# Antibody Fv variants against an ECF-type sigma factor

The target is an ECF-type sigma factor from Sphingomonadaceae.

Target sequence: MNDSHDPALLERLEDALLRLPRIQRDIFLAVRLDALSYGEIAERTGLTKRQVERLFAKALGNFSRNLRDPLRQRWRRWLR

Starting Fv: VH: QVQLQESGPGLVKPSETLSLTCTVSGFLMVLAEWHWVRQAPGKGLEWLGVILPRGRTNYNTPFTSRLTISVDTSKNQFSLKLSSVTAADTAVYYCARFYFESLEHWGQGTLVTVSS VL: EIVLTQSPDFQSVTPKEKVTITCRASQSVSNYLHWYQQKPDQSPKLLIKHATNRMSGIPSRFSGSGSGTDFTLTINSLEAEDAATYYCQQIYSDIWTFGQGTKLEIK

Computed backbone of the complex, before any changes:
């Protein structure tokens, strides 16, 4: 499946990332888009390497939940 | 790593529209904030504007009537159009990515000359 | 619009001297003030984020101070490679502005 041909999938991915706290989104994009190491991110943010690792782990978990939860939560919100 | 590369005509006639593109990484580009900054020869840096996630834009005050920043995810590009140009618009134009609360990644810049 | 006024506009300096560049904002920008270095024919390079946070890879001779309206970039022992133009930038408001720049040359 080619991502460029599925706008609904792209919208879900965008929404899931945009709902991350800003620092988590920036770290996620730095790892996935820029291929930066945790050490390089720590240097750019003033955080420790351990803090960056924890924030990236939170970003992954929240991203996964946001992918799963928006459709269920949006549906439920509309019914209420 | 993300690379930003400006492209477009180096010469634009007065009263016409200056049009530049910045080529960036693919399907994630709408999630970031993309900026244009320019620098007239021998002068300082001037922020032009930004396109934010989901396409919202914010332009520096002098440019609100002439500037359009847009994104084309199918081409991995975001663009600048500046209408009704004069010699005062001659500058090096930079595209840049904002994250971690600063402009950390810049393109190489492209000179656009406005001349008859 | 928040105007940033740098001082001096230009300075010719001897290596190993201390250099001080100031940036004054027309209204408070808190600590949302960055410093950039631009060498001839190059893109700007971020030196200091949020007034005082020196970026990785930037030599320790560079430091920033201040908050609110008055900010200072200091180069404690100038080296020849520091010949460049320096800009402050505020990101406090929705409309970003740069200072007019300070050009440093080596005597």
């Amino acid at each position: 499946m080619n991502d460029s041909h599925d706008p609904a999938l792209l919208e879900r991915l965008e929404d899931a990332l945009l709902r991350l706290p800003r620092i988590q989104r920036d770290i996620f994009l730095a790892v996935r888009l820029d291929a930066l190491s945790y050490g390089e991110i720590a240097e750019r943010t003033g955080l420790t390497k351990r803090q960056v690792e924890r924030l990236f782990a939170k970003a992954l978990g929240n991203f996964s939940r946001n992918l799963r939860d928006p459709l269920r939560q949006r549906w439920r919100r509309w019914l209420r | 790593q993300v690379q930003l590369q400006e492209s477009g005509p180096g010469l634009v006639k007065p009263s016409e529209t200056l049009s530049l593109t910045c080529t960036v990484s693919g399907f994630l580009m709408v999630l970031a904030e993309w900026h244009w900054v320019r620098q007239a020869p021998g002068k300082g840096l001037e922020w032009l504007g930004v396109i934010l996630p989901r396409g919202r834009t914010n332009y520096n005050t002098p440019f609100t009537s002439r500037l359009t920043i847009s994104v084309d995810t199918s081409k991995n590009q975001f663009s600048l159009k500046l209408s009704s140009v004069t010699a005062a618009d001659t500058a090096v134009y930079y595209c840049a990515r904002f994250y971690f609360e600063s402009l950390e990644h810049w393109g190489q810049g492209t000179l656009v000359t406005v001349s008859s | 619009e928040i105007v940033l006024t740098q001082s001096p506009d230009f300075q010719s300096v001897t290596p190993k001297e201390k250099v001080t560049i100031t940036c004054r904002a027309s209204q408070s920008v808190s600590n949302y003030l960055h410093w950039y270095q631009q060498k001839p024919d190059q893109s700007p390079k971020l030196l200091i984020k949020h007034a005082t946070n020196r970026m990785s890879g930037i030599p320790s001779r560079f430091s920033g101070s201040g908050s609110g309206t008055d900010f200072t970039l200091t180069i404690n022992s100038l080296e020849a490679e520091d010949a460049a133009t320096y800009y402050c930038q505020q990101i406090y408001s929705d409309i970003w502005t740069f200072g007019q720049g300070t050009k440093l040359e080596i005597k």

All structures and binding effects here are model predictions, so experiments might show something different.

## Glutamate in place of H:Phe27

What does glutamate in place of H:Phe27 do in CDR-H1? (H: and L: mark the binder's heavy and light chains, each numbered sequentially.)

The candidate ranks lower than the start. An aromatic ring gives way to a negative charge, but neither design has a reliable placement on the target, so contacts cannot explain the drop.

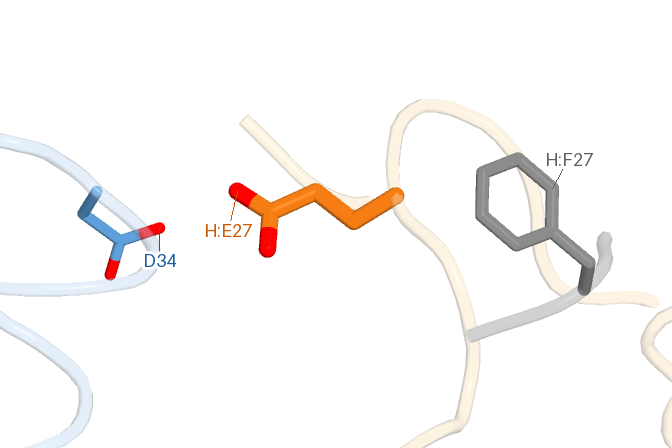
Glutamate (orange) in place of H:Phe27 (gray), with target Asp34 (blue) and the old binder laid onto the new pose. Throughout, dashed lines are the polar contacts of just the one model drawn; the text counts only contacts that most of the models share.

## Aspartate in place of L:Met55, alanine in place of L:Ser56

How does CDR-L2 fare with aspartate in place of L:Met55 and alanine in place of L:Ser56?

This pair comes out behind the start in the prediction. It adds a charge and removes a hydroxyl, and with the pose still uncertain, neither change can be singled out.

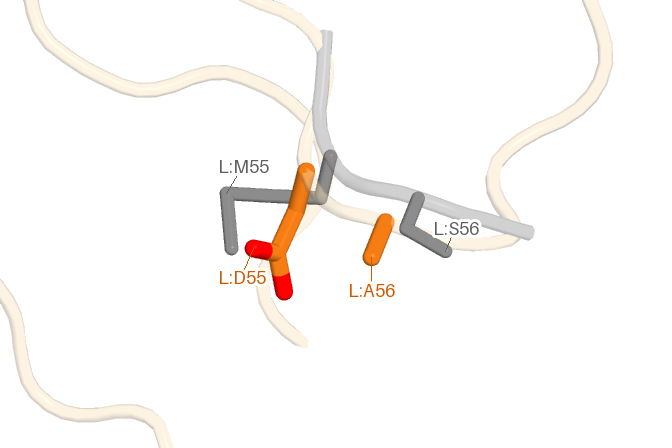
Aspartate at L:55 and alanine at L:56, with the old binder overlaid and no target residue near enough to draw.

## Tyrosine in place of H:Phe100, histidine in place of L:Asn53

What about tyrosine in place of H:Phe100 in CDR-H3, plus histidine in place of L:Asn53 in CDR-L2?

Together they rank lower than the start. One ring gains a hydroxyl and an amide becomes an imidazole, but no dependable interface shows why that matters.

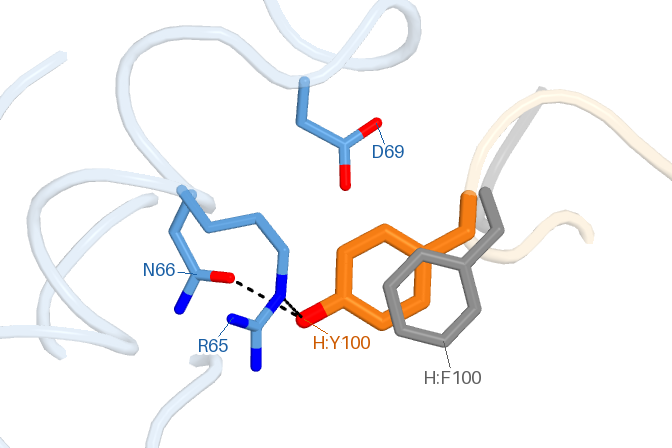
Tyrosine at H:100 with target Arg65, Asn66 and Asp69, the old binder overlaid.

## Lysine in place of H:Arg56

Does lysine in place of H:Arg56 matter in CDR-H2?

The candidate ranks about level with the start and is not kept. The positive charge is preserved, and the binding position remains unresolved.

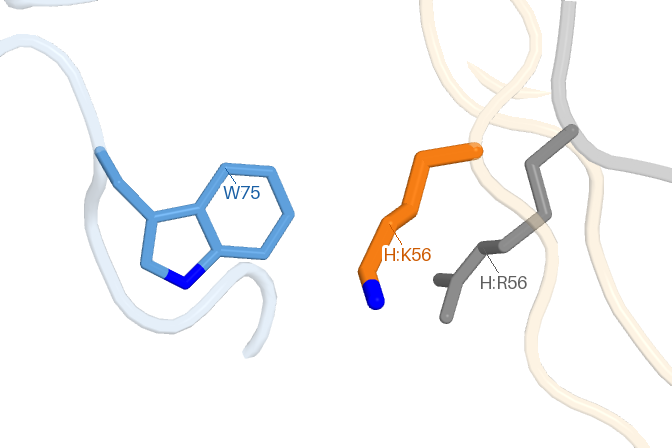
Lysine at H:56, shown with target Trp75.

## Phenylalanine in place of H:Leu31, alanine in place of H:Pro53

What follows from phenylalanine in place of H:Leu31 and alanine in place of H:Pro53?

The prediction puts this candidate behind the start. CDR-H1 gains bulk while CDR-H2 loses proline's backbone restraint. Either could be responsible, and the pose is too uncertain to tell.

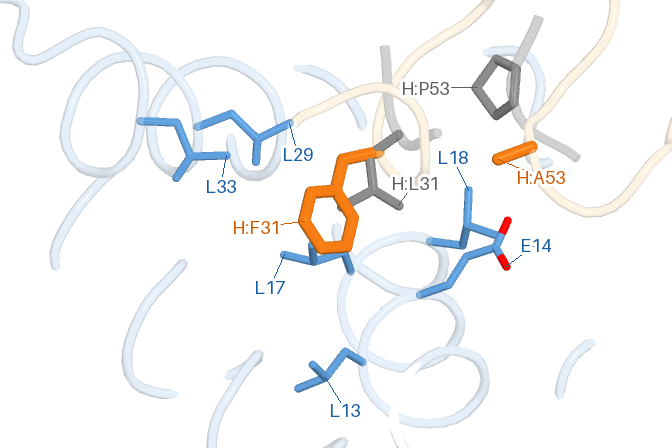
Phenylalanine at H:31 and alanine at H:53, with target Glu14, Leu17, Leu18 and Leu29.

## Lysine in place of H:Arg97

How does lysine in place of H:Arg97 do at the base of CDR-H3?

The ranking is essentially unchanged, so arginine stays. Lysine offers the same charge with fewer hydrogen-bond donors, and neither version settles into a clear pose.

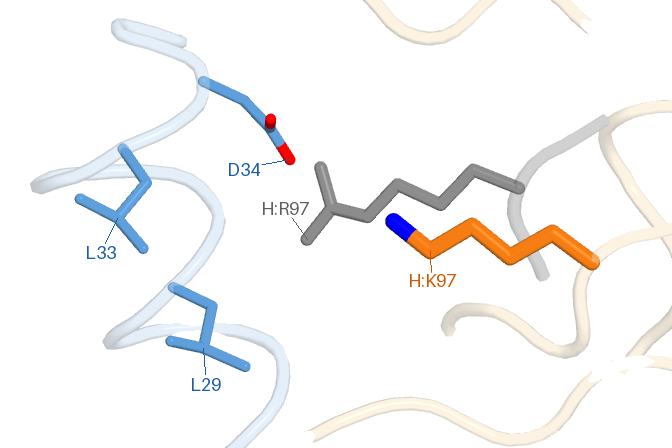
Lysine at H:97, with target Leu29, Leu33 and Asp34.

## Tyrosine in place of H:Phe27

What happens with tyrosine in place of H:Phe27?

It comes out about even with the start and is set aside. Since glutamate ranks lower here, the position may prefer a ring or a neutral side chain, though no trustworthy contacts confirm this.

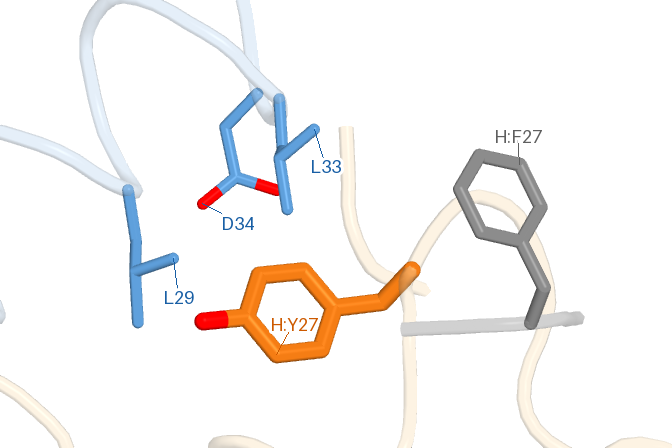
Tyrosine at H:27 with target Leu29, Leu33 and Asp34, the old binder overlaid.

## Lysine in place of L:Ser56

Does lysine in place of L:Ser56 shift the ranking?

Not appreciably, and serine remains. A long, positive side chain in CDR-L2 leaves the Fv's placement in doubt.

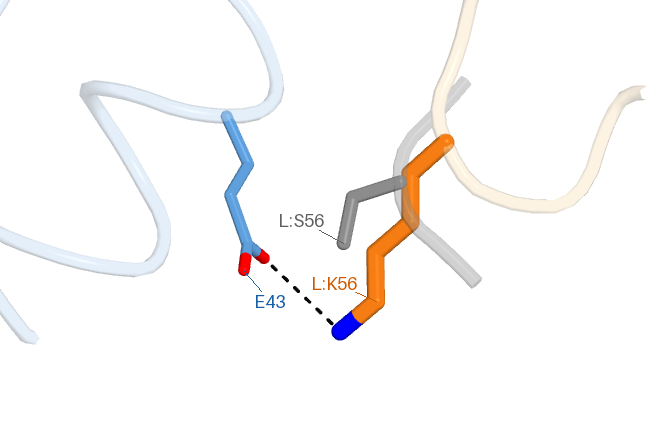
Lysine at L:56, shown with target Glu43.

## Asparagine in place of H:Leu31, aspartate in place of H:Glu33

How does CDR-H1 respond to asparagine in place of H:Leu31 and aspartate in place of H:Glu33?

The candidate roughly ties with the start, and neither change is retained. Making one side chain polar and shortening the other yields no definite interface.

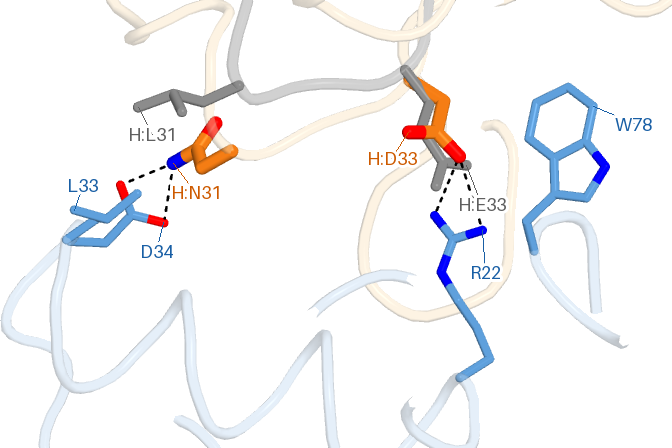
Asparagine at H:31 and aspartate at H:33 with target Arg22, Leu33, Asp34 and Trp78, the old binder overlaid.

## Phenylalanine in place of H:Tyr99

What does phenylalanine in place of H:Tyr99 do in CDR-H3?

It ranks about the same as the start, which remains the best design so far. The pose is uncertain with or without the hydroxyl.

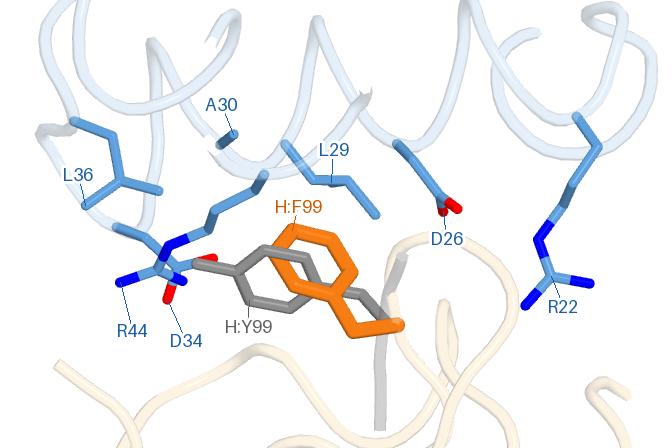
Phenylalanine at H:99, with target Asp26, Ala30, Asp34 and Leu36.

## Valine in place of H:Leu31, tyrosine in place of H:Ala32

Where does a candidate land with valine in place of H:Leu31 and tyrosine in place of H:Ala32?

It ranks far higher than the start and becomes the best design so far. The old residues had no reliable contacts, but the Fv now takes a well-defined pose. H:Val31 nestles against target Glu14, Leu17, Leu18 and Leu29, while H:Tyr32 lies against target Leu29 and Leu33.

These helical leucines form a hydrophobic patch, which a compact branched side chain and a broad ring plausibly cover well. The changes arrive together, so neither earns the credit alone.

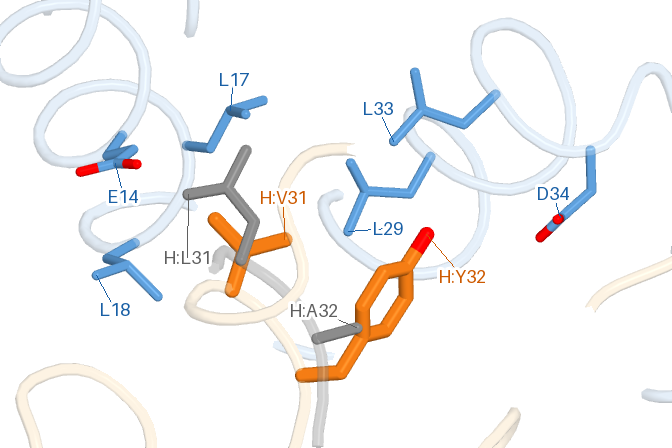
Valine at H:31 and tyrosine at H:32, with target Glu14, Leu17, Leu18, Leu29 and Leu33.

## Glutamate in place of H:Tyr99

On that new background, what comes of glutamate in place of H:Tyr99?

The candidate comes out ahead in the prediction, and the change is carried forward. Tyrosine hydrogen-bonds to target Asp34 and rests against it and Leu36. Glutamate gives up those contacts and puts a negative charge near Asp34, which would normally be unfavorable.

Its own contacts therefore do not explain the gain, which may come from its neighbors. H:Phe98 now touches target Arg22. H:Phe100 loses contact with target Arg44, but meets target Ile23 and forms a backbone hydrogen bond to target Asp26.

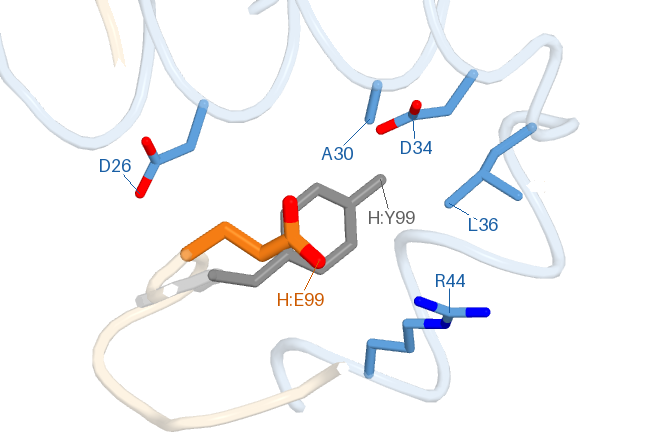
Glutamate at H:99, with target Asp26, Ala30, Asp34, Leu36 and Arg44.

## Valine in place of H:Tyr32, isoleucine in place of H:Glu33

What if CDR-H1 carries valine in place of H:Tyr32 and isoleucine in place of H:Glu33?

This candidate ranks far lower than the best design so far and is dropped. It removes the ring that covers target Leu29 and Leu33, along with the acid that forms a salt bridge to target Arg22, and the pose becomes uncertain again. Aliphatic side chains apparently cannot fill one or both roles.

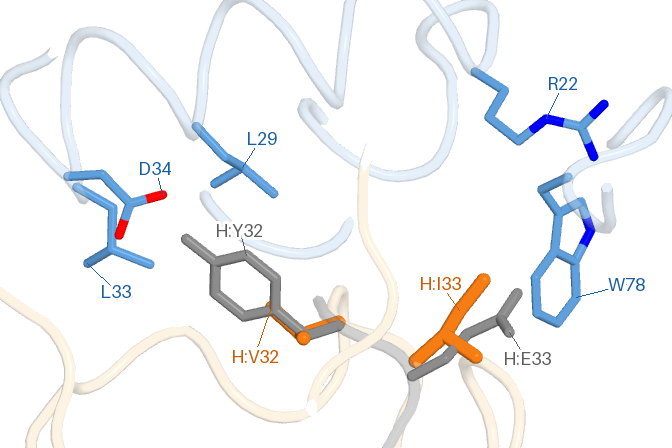
Valine at H:32 and isoleucine at H:33, with target Arg22, Leu29 and Leu33.

## Valine in place of H:Pro53, proline in place of H:Arg54

How do valine in place of H:Pro53 and proline in place of H:Arg54 fare in CDR-H2?

They come out far behind in the prediction and are not kept. Valine touches target Leu18 just as H:Pro53 does. H:Arg54, however, forms a salt bridge with target Asp15 and leans on Leu18, whereas its replacement makes no lasting contact. That loss is a likely cause, though moving the proline may also strain the loop.

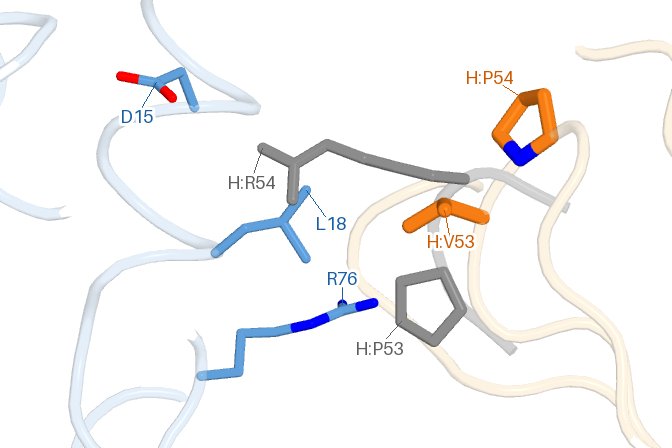
Valine at H:53 and proline at H:54, with target Asp15, Leu18 and Arg76.

## Leucine in place of H:Val30, phenylalanine in place of L:Trp96

What results from leucine in place of H:Val30 in CDR-H1 and phenylalanine in place of L:Trp96 in CDR-L3?

The pair ranks higher than the best design so far, and both changes are kept. Leucine sits against target Glu14 as valine does, and neither ring at L:96 touches the target consistently. The contacts leave the gain unexplained, and it could come from either change or both.

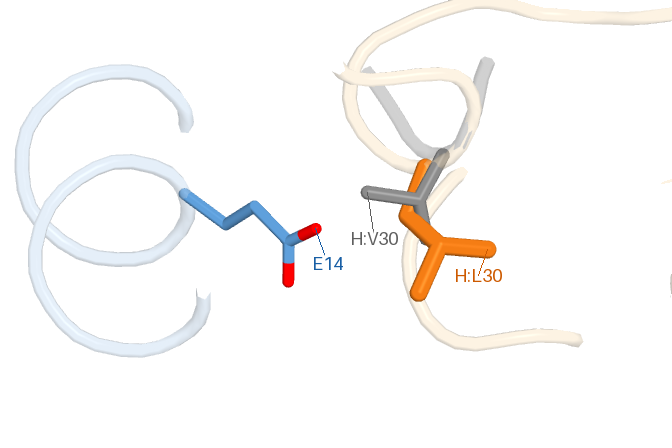
Leucine at H:30, shown with target Glu14.

## What does this target want from a binder?

The best design overall ranks far higher than the start and carries H:Leu30, H:Val31, H:Tyr32, H:Glu99 and L:Phe96.

Its sequence: VH: QVQLQESGPGLVKPSETLSLTCTVSGFLMLVYEWHWVRQAPGKGLEWLGVILPRGRTNYNTPFTSRLTISVDTSKNQFSLKLSSVTAADTAVYYCARFEFESLEHWGQGTLVTVSS VL: EIVLTQSPDFQSVTPKEKVTITCRASQSVSNYLHWYQQKPDQSPKLLIKHATNRMSGIPSRFSGSGSGTDFTLTINSLEAEDAATYYCQQIYSDIFTFGQGTKLEIK

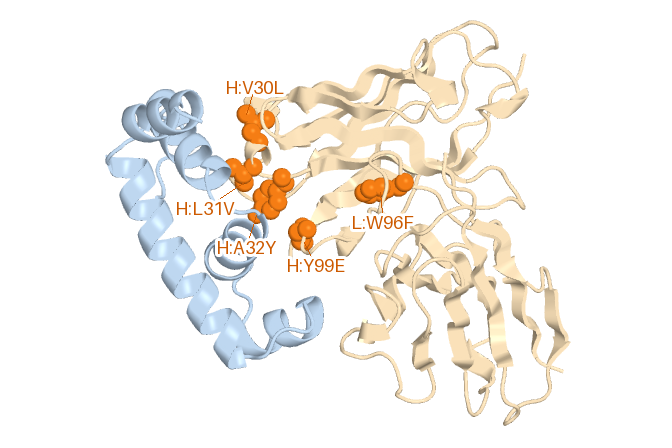
The final complex, with the target pale blue, the binder pale orange and side chains that differ from the start as orange spheres.

The predictions favor hydrophobic cover for the target's helices, mostly from the heavy chain. In the confidently modelled final interface, compact H:Val31 and aromatic H:Tyr32 cover the patch around target Leu17, Leu18 and Leu29. Around them, H:Phe27, H:Leu28, H:Leu30 and H:Pro53 meet target Leu10, Leu33, Glu14 and Leu18, respectively. The ring of H:Phe100 occupies a second patch that includes target Ile23, Ile27, Ala30 and Ile41.

The favored design also pairs opposite charges: H:Glu33 with target Arg22, H:Arg54 with target Asp15, H:Arg97 with target Asp34, and H:Glu104 with target Arg44. The light chain adds hydrogen bonds from L:Lys49 to the backbone of target Arg44 and from L:Ser56 to target Glu43. H:Glu99 is the exception, preferred over tyrosine despite a nearby like charge, so a change is best judged across its whole loop.

Above all, the predictions argue against replacing H:Tyr32 and H:Glu33 together with aliphatic residues, and against trading H:Pro53 and H:Arg54 for valine and proline. Each of those pairs removes both a salt bridge and a side chain that rests on the target's leucines.